The starting design was a helical minibinder of 92 residues, which lay against its target, an archaeal ArnR1-like winged helix-turn-helix domain-containing protein, mainly through its second and fourth helices. All structures and outcomes described here were computed, and none was measured in a laboratory.

Target sequence: MVHEYRDRVYIRKDVILKLSEYGELNQSKLMSYCGLNNVKHKAIIDDMVEKGLIIRFEEPWGNKTIIKYKVSEKGRAIFQEILEPYEVLFPRSEGEEK

Starting design: SQYEELKKLLTGKQLKKVFALADKQEAKLFKEFLGKDFSDKEAEKAINKYMKILKKEVKKMGLSKYTMKIVLRALRIGLQPRAKFIKVENEQ

The two are predicted to dock like this:
């Protein structure tokens, strides 16, 4: 059974959904809006950047720079082809029947 | 959605059995392809093989032809993105 890969699918889907909703987000807001822990889940974000699913870039903010993220074209394609339909068999929120 | 359609057509026990069957075939798909280079054709061939197994198991459930068709369609649609996900996981 490969439940840990399902969690990765759900996290990747939420990241792309939030970035698509807001256009771009800084790291703090991305983690907060996706309900992610910087210690536990940073590696998943780094992997998404490494695989080209999201783009990490710097933006001027006053006298400092901040790190922001947005969805790549590859990330949009992966969302449509993989992440969105993945839950047909295993929807994340269905643990019980009424 | 397809999940909601399945809930309308199946009892809770039948639905859990469908998910258990899907779990087994998903695990086989990961075992066969994770960490390996494979083509889309190889993945589709494996999915066709797994669908033959799933069809035999779903027939044992005593479903109507209509319900069985819907269940088998949902199982195939669920397996296809998993093979593509494995390709992404295999990227360096």
């Amino acid at each position: 059974m490969v439940h840990e890969y399902r969690d990765r699918v759900y996290i990747r889907k939420d990241v792309i959904l939030k970035l698509s909703e807001y256009g771009e987000l800084n790291q703090s807001k991305l983690m907060s809006y996706c309900g992610l822990n910087n210690v536990k889940h940073k590696a998943i974000i780094d992997d998404m950047v490494e695989k080209g699913l999201i783009i990490r870039f710097e933006e001027p903010w006053g006298n400092k720079t901040i790190i922001k993220y947005k969805v790549s074209e590859k990330g949009r394609a992966i969302f449509q082809e993989i992440l969105e339909p993945y839950e047909v068999l295993f929807p994340r929120s269905e643990g019980e029947e009424k | 959605s397809q999940y909601e359609e399945l809930k309308k057509l199946l009892t809770g026990k039948q639905l859990k059995k469908v998910f258990a069957l899907a779990d087994k075939q998903e695990a086989k798909l990961f075992k066969e392809f994770l960490g390996k280079d494979f083509s889309d054709k190889e993945a589709e061939k494996a999915i066709n093989k797994y669908m033959k197994i799933l069809k035999k198991e779903v027939k044992k459930m005593g479903l109507s032809k209509y319900t069985m068709k819907i269940v088998l369609r949902a199982l195939r649609i669920g397996l296809q993105p998993r093979a593509k996900f494995i390709k992404v996981e295999n990227e360096q």

On binder helix 2, F19 and A22 rested on target L89 and F90, while D23 and E26 formed salt bridges with target R6. Binder F30 and the loop residue L34 covered target Y5. On helix 4, P81, R82 and F85 gathered around target Y86, and E89 paired with target R8 and R12. Helix 1 met the target near its C-terminus, at V88 and P91. Each variant was compared with the parent sequence, meaning the best design at that point.

The E26Q variant, modelled in complex with the target, was seemingly a weaker binder. Binder E26 had paired with target R6, hydrogen-bonded to Y86 and touched V2 and F90. With glutamine, the binder could not be placed reliably. The side chains are similar in size, which suggested that the negative charge mattered.

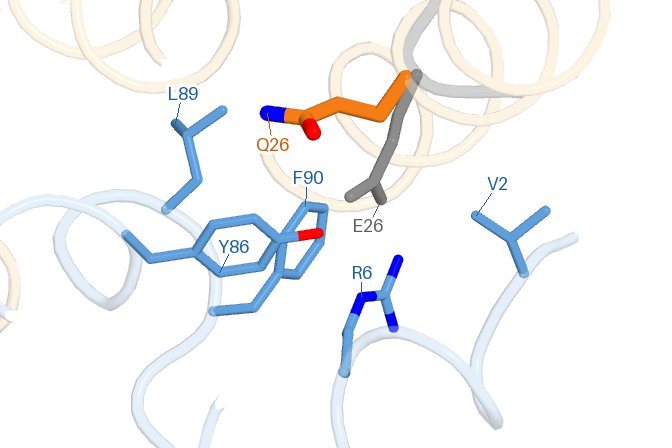
E26Q laid onto the parent's pose near target R6, Y86 and F90, with the old side chain in gray, the new one in orange and target residues in blue. Each close-up shows one of several predicted models, with close polar atoms joined by dashes; a bond that most other predictions lack is treated as absent in the text.

All told, the F19I variant was predicted to bind about as well as the parent sequence, which was retained. Isoleucine on helix 2 lay against target L89 and F90 as phenylalanine had, so a branched aliphatic group appeared sufficient for this hydrophobic patch.

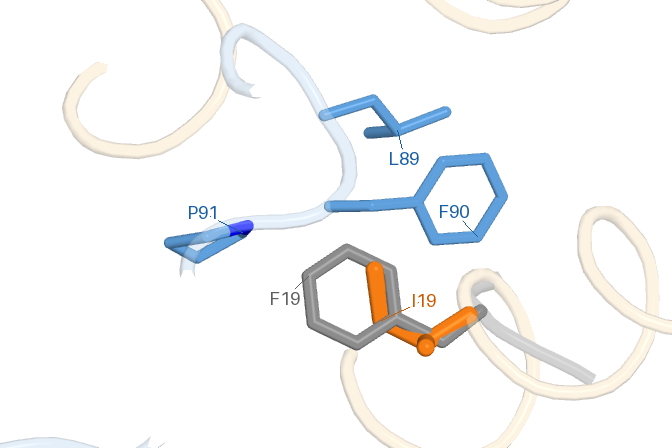
F19I beside target L89, F90 and P91.

Introduced into helix 1, Y3F was a neutral change for predicted binding and was not kept. Either ring rested on target P91, implying that the tyrosine hydroxyl added little in this pose.

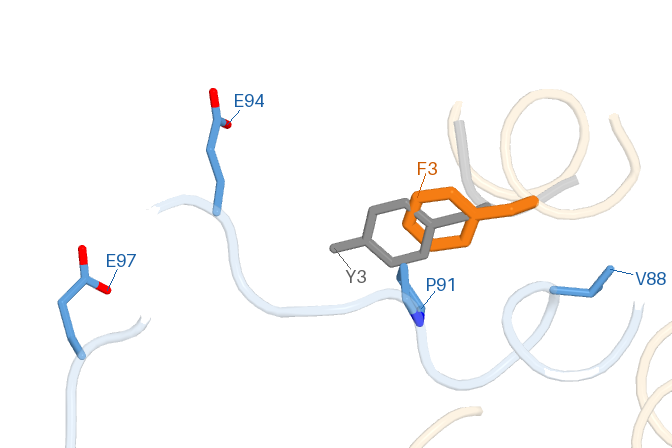
Y3F with target V88, P91, E94 and E97.

With F85E, the target was expected to be held more weakly. The phenylalanine on helix 4 had nestled among target Y5, V9, I82 and Y86, and the variant had no dependable binding mode. Glutamate probably both removed nonpolar surface and put a charge where shedding water would be costly.

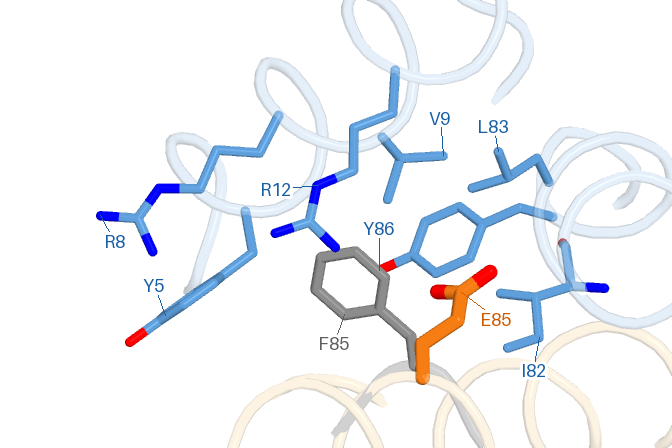
F85E laid onto the parent's pose among target Y5, V9, I82 and Y86.

The modelled E89I variant appeared to be a weaker binder. Near the end of helix 4, glutamate had touched target Y5 and formed salt bridges with R8 and R12, despite the nearby negative charge of target D47. Isoleucine cannot pair with arginine in this way, which may explain why the binder's position became uncertain.

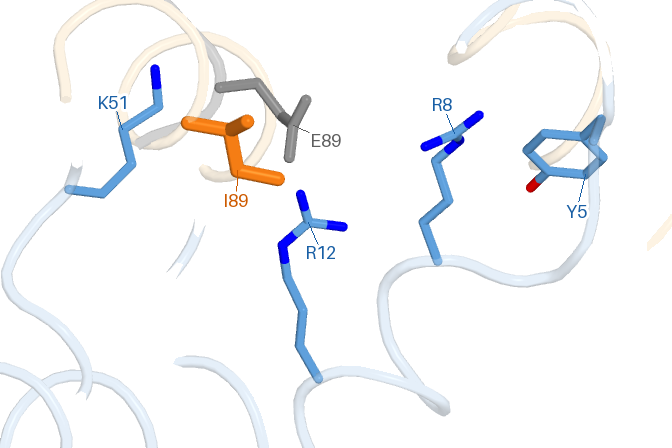
E89I near target Y5, R8 and R12.

Overall, the E89F variant was computed to bind more weakly. An aromatic ring can in principle stack on tyrosine or arginine, yet no convincing complex emerged. Greater bulk evidently did not compensate for the salt bridges to target R8 and R12.

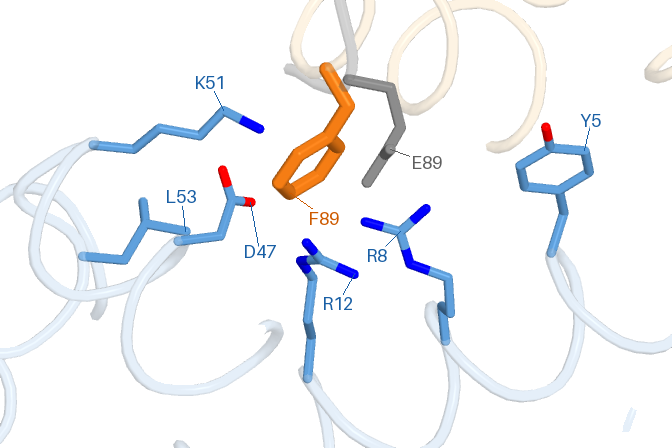
E89F with target Y5, R8, R12 and D47.

Placed in the loop after helix 2, L34K was a setback for predicted binding. Leucine had leaned on the ring of target Y5, whereas the lysine variant lacked a well-defined pose. A flexible, charged side chain may have been a poorer cover for that ring.

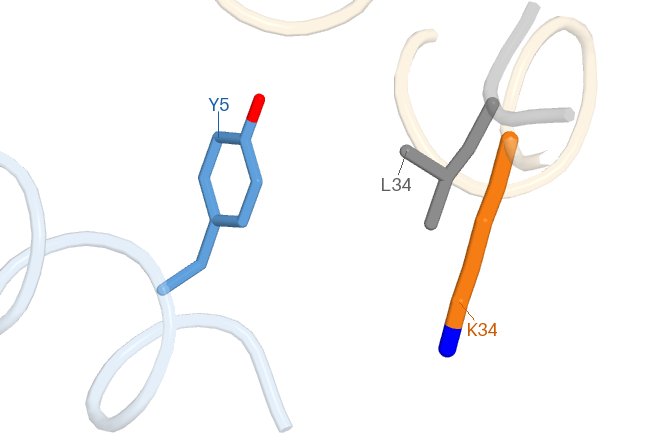
L34K next to target Y5.

A binder carrying V88R was expected to hold the target less tightly. The valine on helix 4 had lain against target K51, and the arginine variant could not be positioned with confidence. Repulsion from that lysine and crowding by the longer side chain were both plausible causes.

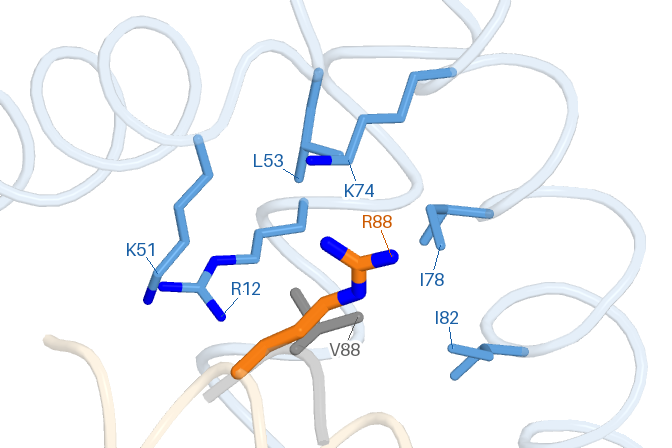
Binder substitution V88R among target K51, L53, I78 and I82.

The A74V variant, as modelled, seemed no different as a binder and was set aside. Alanine on helix 4 had only grazed target V88 and L89, and valine made fuller contact with L89. Elsewhere, binder F85 reached target R8 and binder E91 reached target K51, but the added contacts brought no clear benefit.

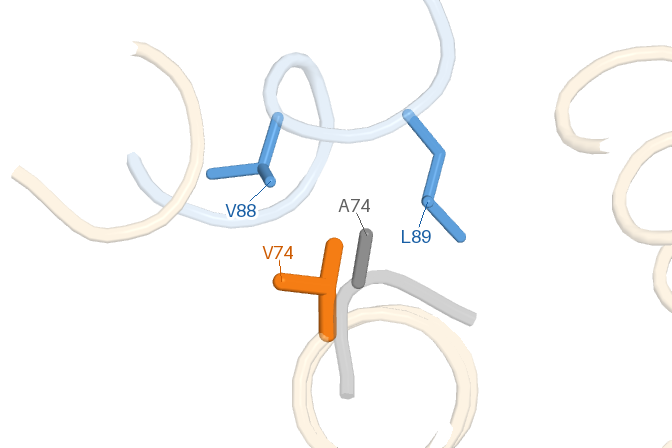
A74V beside target V88 and L89.

On balance, the E89Q variant was predicted to bind more weakly. Glutamine preserved the approximate shape of the glutamate that had paired with target R8 and R12, but still gave no reliable pose. Together with the isoleucine and phenylalanine results, this pointed to charge as the important property of binder position 89.

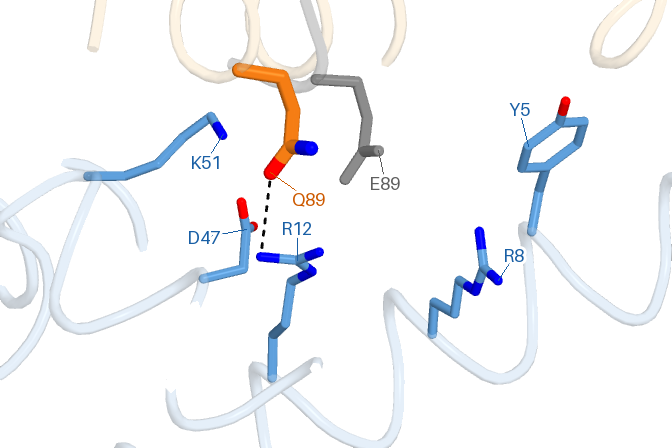
E89Q near target R8, R12 and D47.

Introduced into helix 4, L75R was detrimental to computed binding. Leucine had made a hydrophobic contact with target L89, and with arginine the arrangement of the complex was uncertain. The charged group was presumably a poor match for this nonpolar surface.

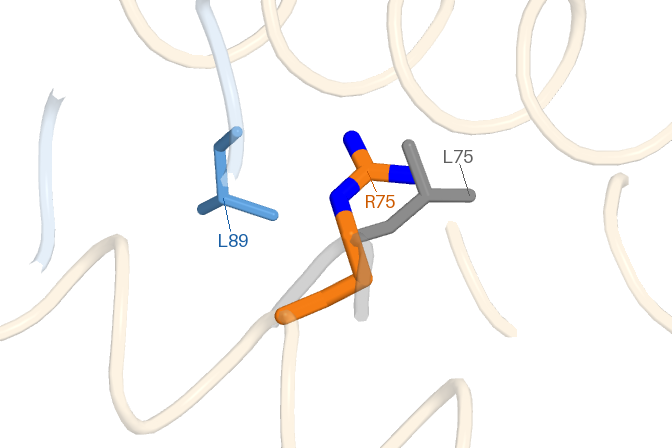
L75R next to target L89.

With R82G in place, a weaker hold on the target was predicted. Although close to the like charge of target R6, the arginine had lain across Y86 and F90 and hydrogen-bonded to the Y86 backbone. The glycine variant found no settled pose, probably because it lacked those interactions and perhaps because glycine loosened helix 4.

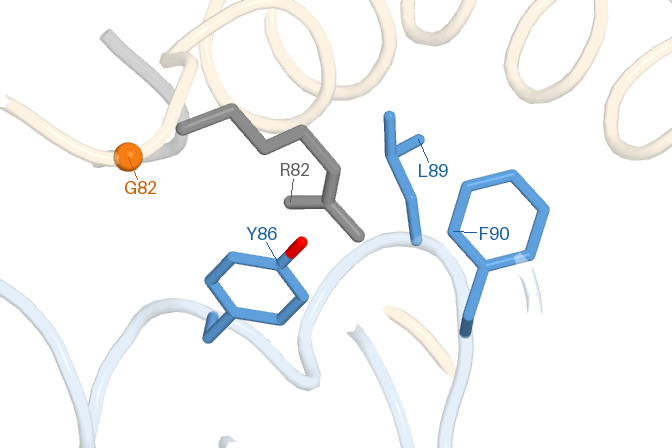
R82G laid onto the parent's pose beside target Y86, L89 and F90.

The P81L variant, modelled with the target, was seemingly a far stronger binder and became the parent sequence. Proline on helix 4 had touched target I82, P85 and Y86. Leucine kept the contacts with P85 and Y86, and the binder shifted on the target. Binder Q2 moved from target V88 to L89, binder I77 also met L89, and binder R82 gained a hydrogen bond to target Y86. Meanwhile, binder F19 left target L89 and binder L34 left target Y5.

Proline lacks the backbone amide hydrogen used in helical hydrogen bonding, so leucine may have allowed a more regular helix while preserving a nonpolar contact. The gain could thus have come from the reseating of the whole interface as much as from the new side chain.

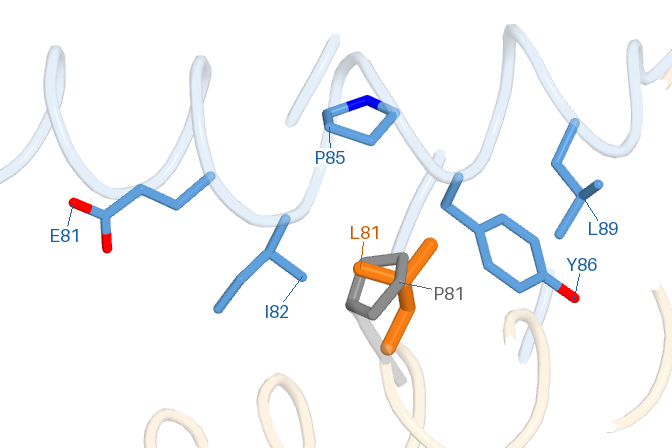
P81L with target I82, P85, Y86 and L89.

All told, adding V88M to this parent sequence was predicted to weaken binding. In the shifted pose, the binder's valine only brushed target K51, L53, I78 and I82. Methionine pressed against L53 and I78, binder E91 gained a backbone hydrogen bond with target K51, and binder E89 no longer lay near target D47. These apparently favorable changes did not explain the result.

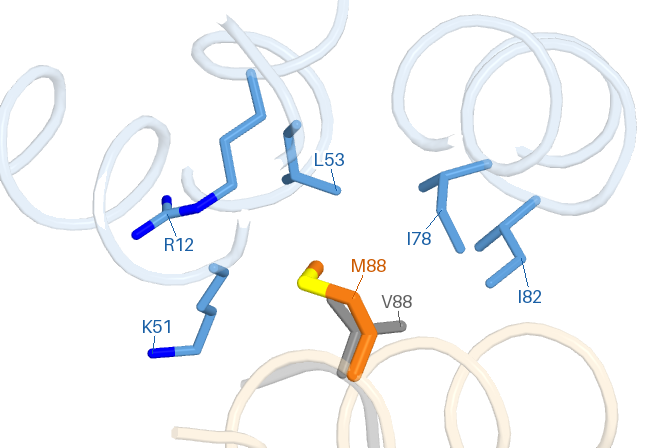
Binder substitution V88M among target K51, L53, I78 and I82.

Introduced into helix 1, Y3L was a large setback for predicted binding. Tyrosine in the shifted pose spanned target L89, P91 and E94 and hydrogen-bonded to E94. Leucine retained only P91, and binder Q2 also lost target L89. The reach of the ring probably mattered. The hydroxyl's share remained unclear, because the neutral Y3F substitution had been tested before the pose changed.

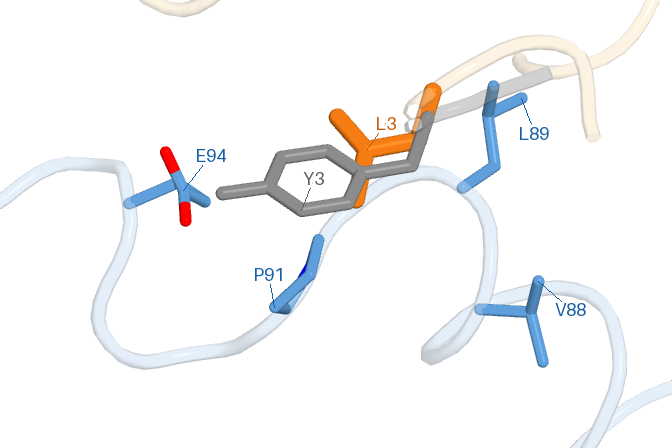
Y3L near target L89, P91 and E94.

Were L15K adopted, the target would be expected to be held more weakly. Leucine and lysine at this helix 2 position both made only glancing contact with target E94, and no salt bridge formed. The contacts offered no explanation for the decline.

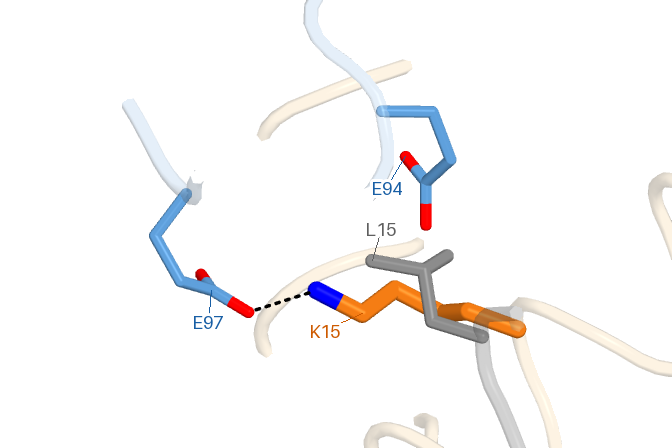
L15K with target E94 and E97.

The modelled A27E variant seemed to bind no differently and was not carried forward. Glutamate on helix 2 rested on target Y5 as alanine had. Binder E91 gained the backbone hydrogen bond with target K51, while binder E89 lost both its salt bridge to target R12 and its unfavorable proximity to D47. These changes may have offset one another.

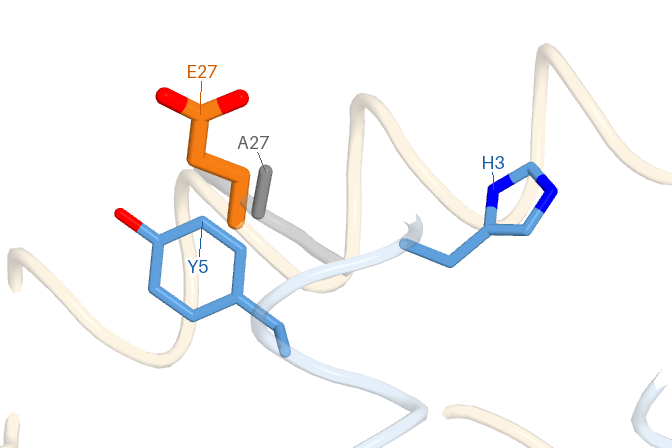
A27E beside target H3 and Y5.

Overall, the F30Y variant was predicted to bind more strongly and became the parent sequence. The ring on helix 2 stayed against target Y5 and R8, and tyrosine added a hydrogen bond to R8. Binder E89 and E91 changed just as they had in the neutral A27E variant, making the new bond to R8 the likeliest source of the gain.

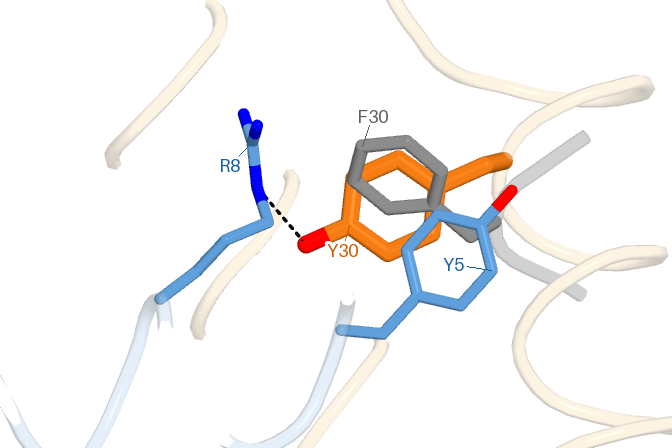
F30Y with target Y5 and R8.

The best design overall was P81L/F30Y. It was predicted to bind far better than the starting design, and its interface was modelled with confidence.

Final design: SQYEELKKLLTGKQLKKVFALADKQEAKLYKEFLGKDFSDKEAEKAINKYMKILKKEVKKMGLSKYTMKIVLRALRIGLQLRAKFIKVENEQ

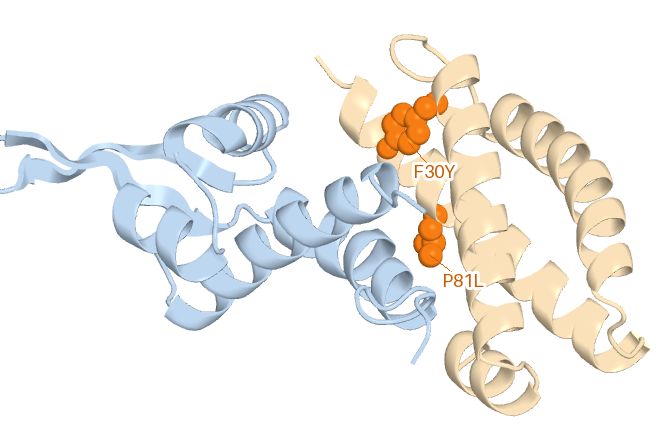
The final complex, with the target in pale blue, the binder in pale orange and the P81L/F30Y side chains as orange spheres.

Taken together, the predictions favored a binder that covered the target's hydrophobic surface from I82 to F90 and the neighboring face around Y5 and V9. On binder helix 4, this meant leucine rather than proline at 81, a side chain able to pack and hydrogen-bond at 82, as arginine did, and a large nonpolar group such as phenylalanine at 85. Tyrosine suited binder positions 3 and 30, where it combined ring contacts with hydrogen bonds to target E94 and R8, respectively. Negative charge was favored at binder positions 26 and 89, near the target's arginines. In the final model, binder D23 paired with target R6, E26 hydrogen-bonded to target Y86, and E89 paired with target R8.

The predictions disfavored neutralizing binder E26 or E89, removing the side chain at 82, exchanging the ring at 3 for leucine, and lengthening the valine at 88. Charged replacements for binder L15, L34, L75 and F85 also fared worse, although all but the first were tested only before the pose shifted. Binder positions 19, 27 and 74 tolerated the substitutions tried without benefit, and extra contact alone was not a dependable route to stronger predicted binding.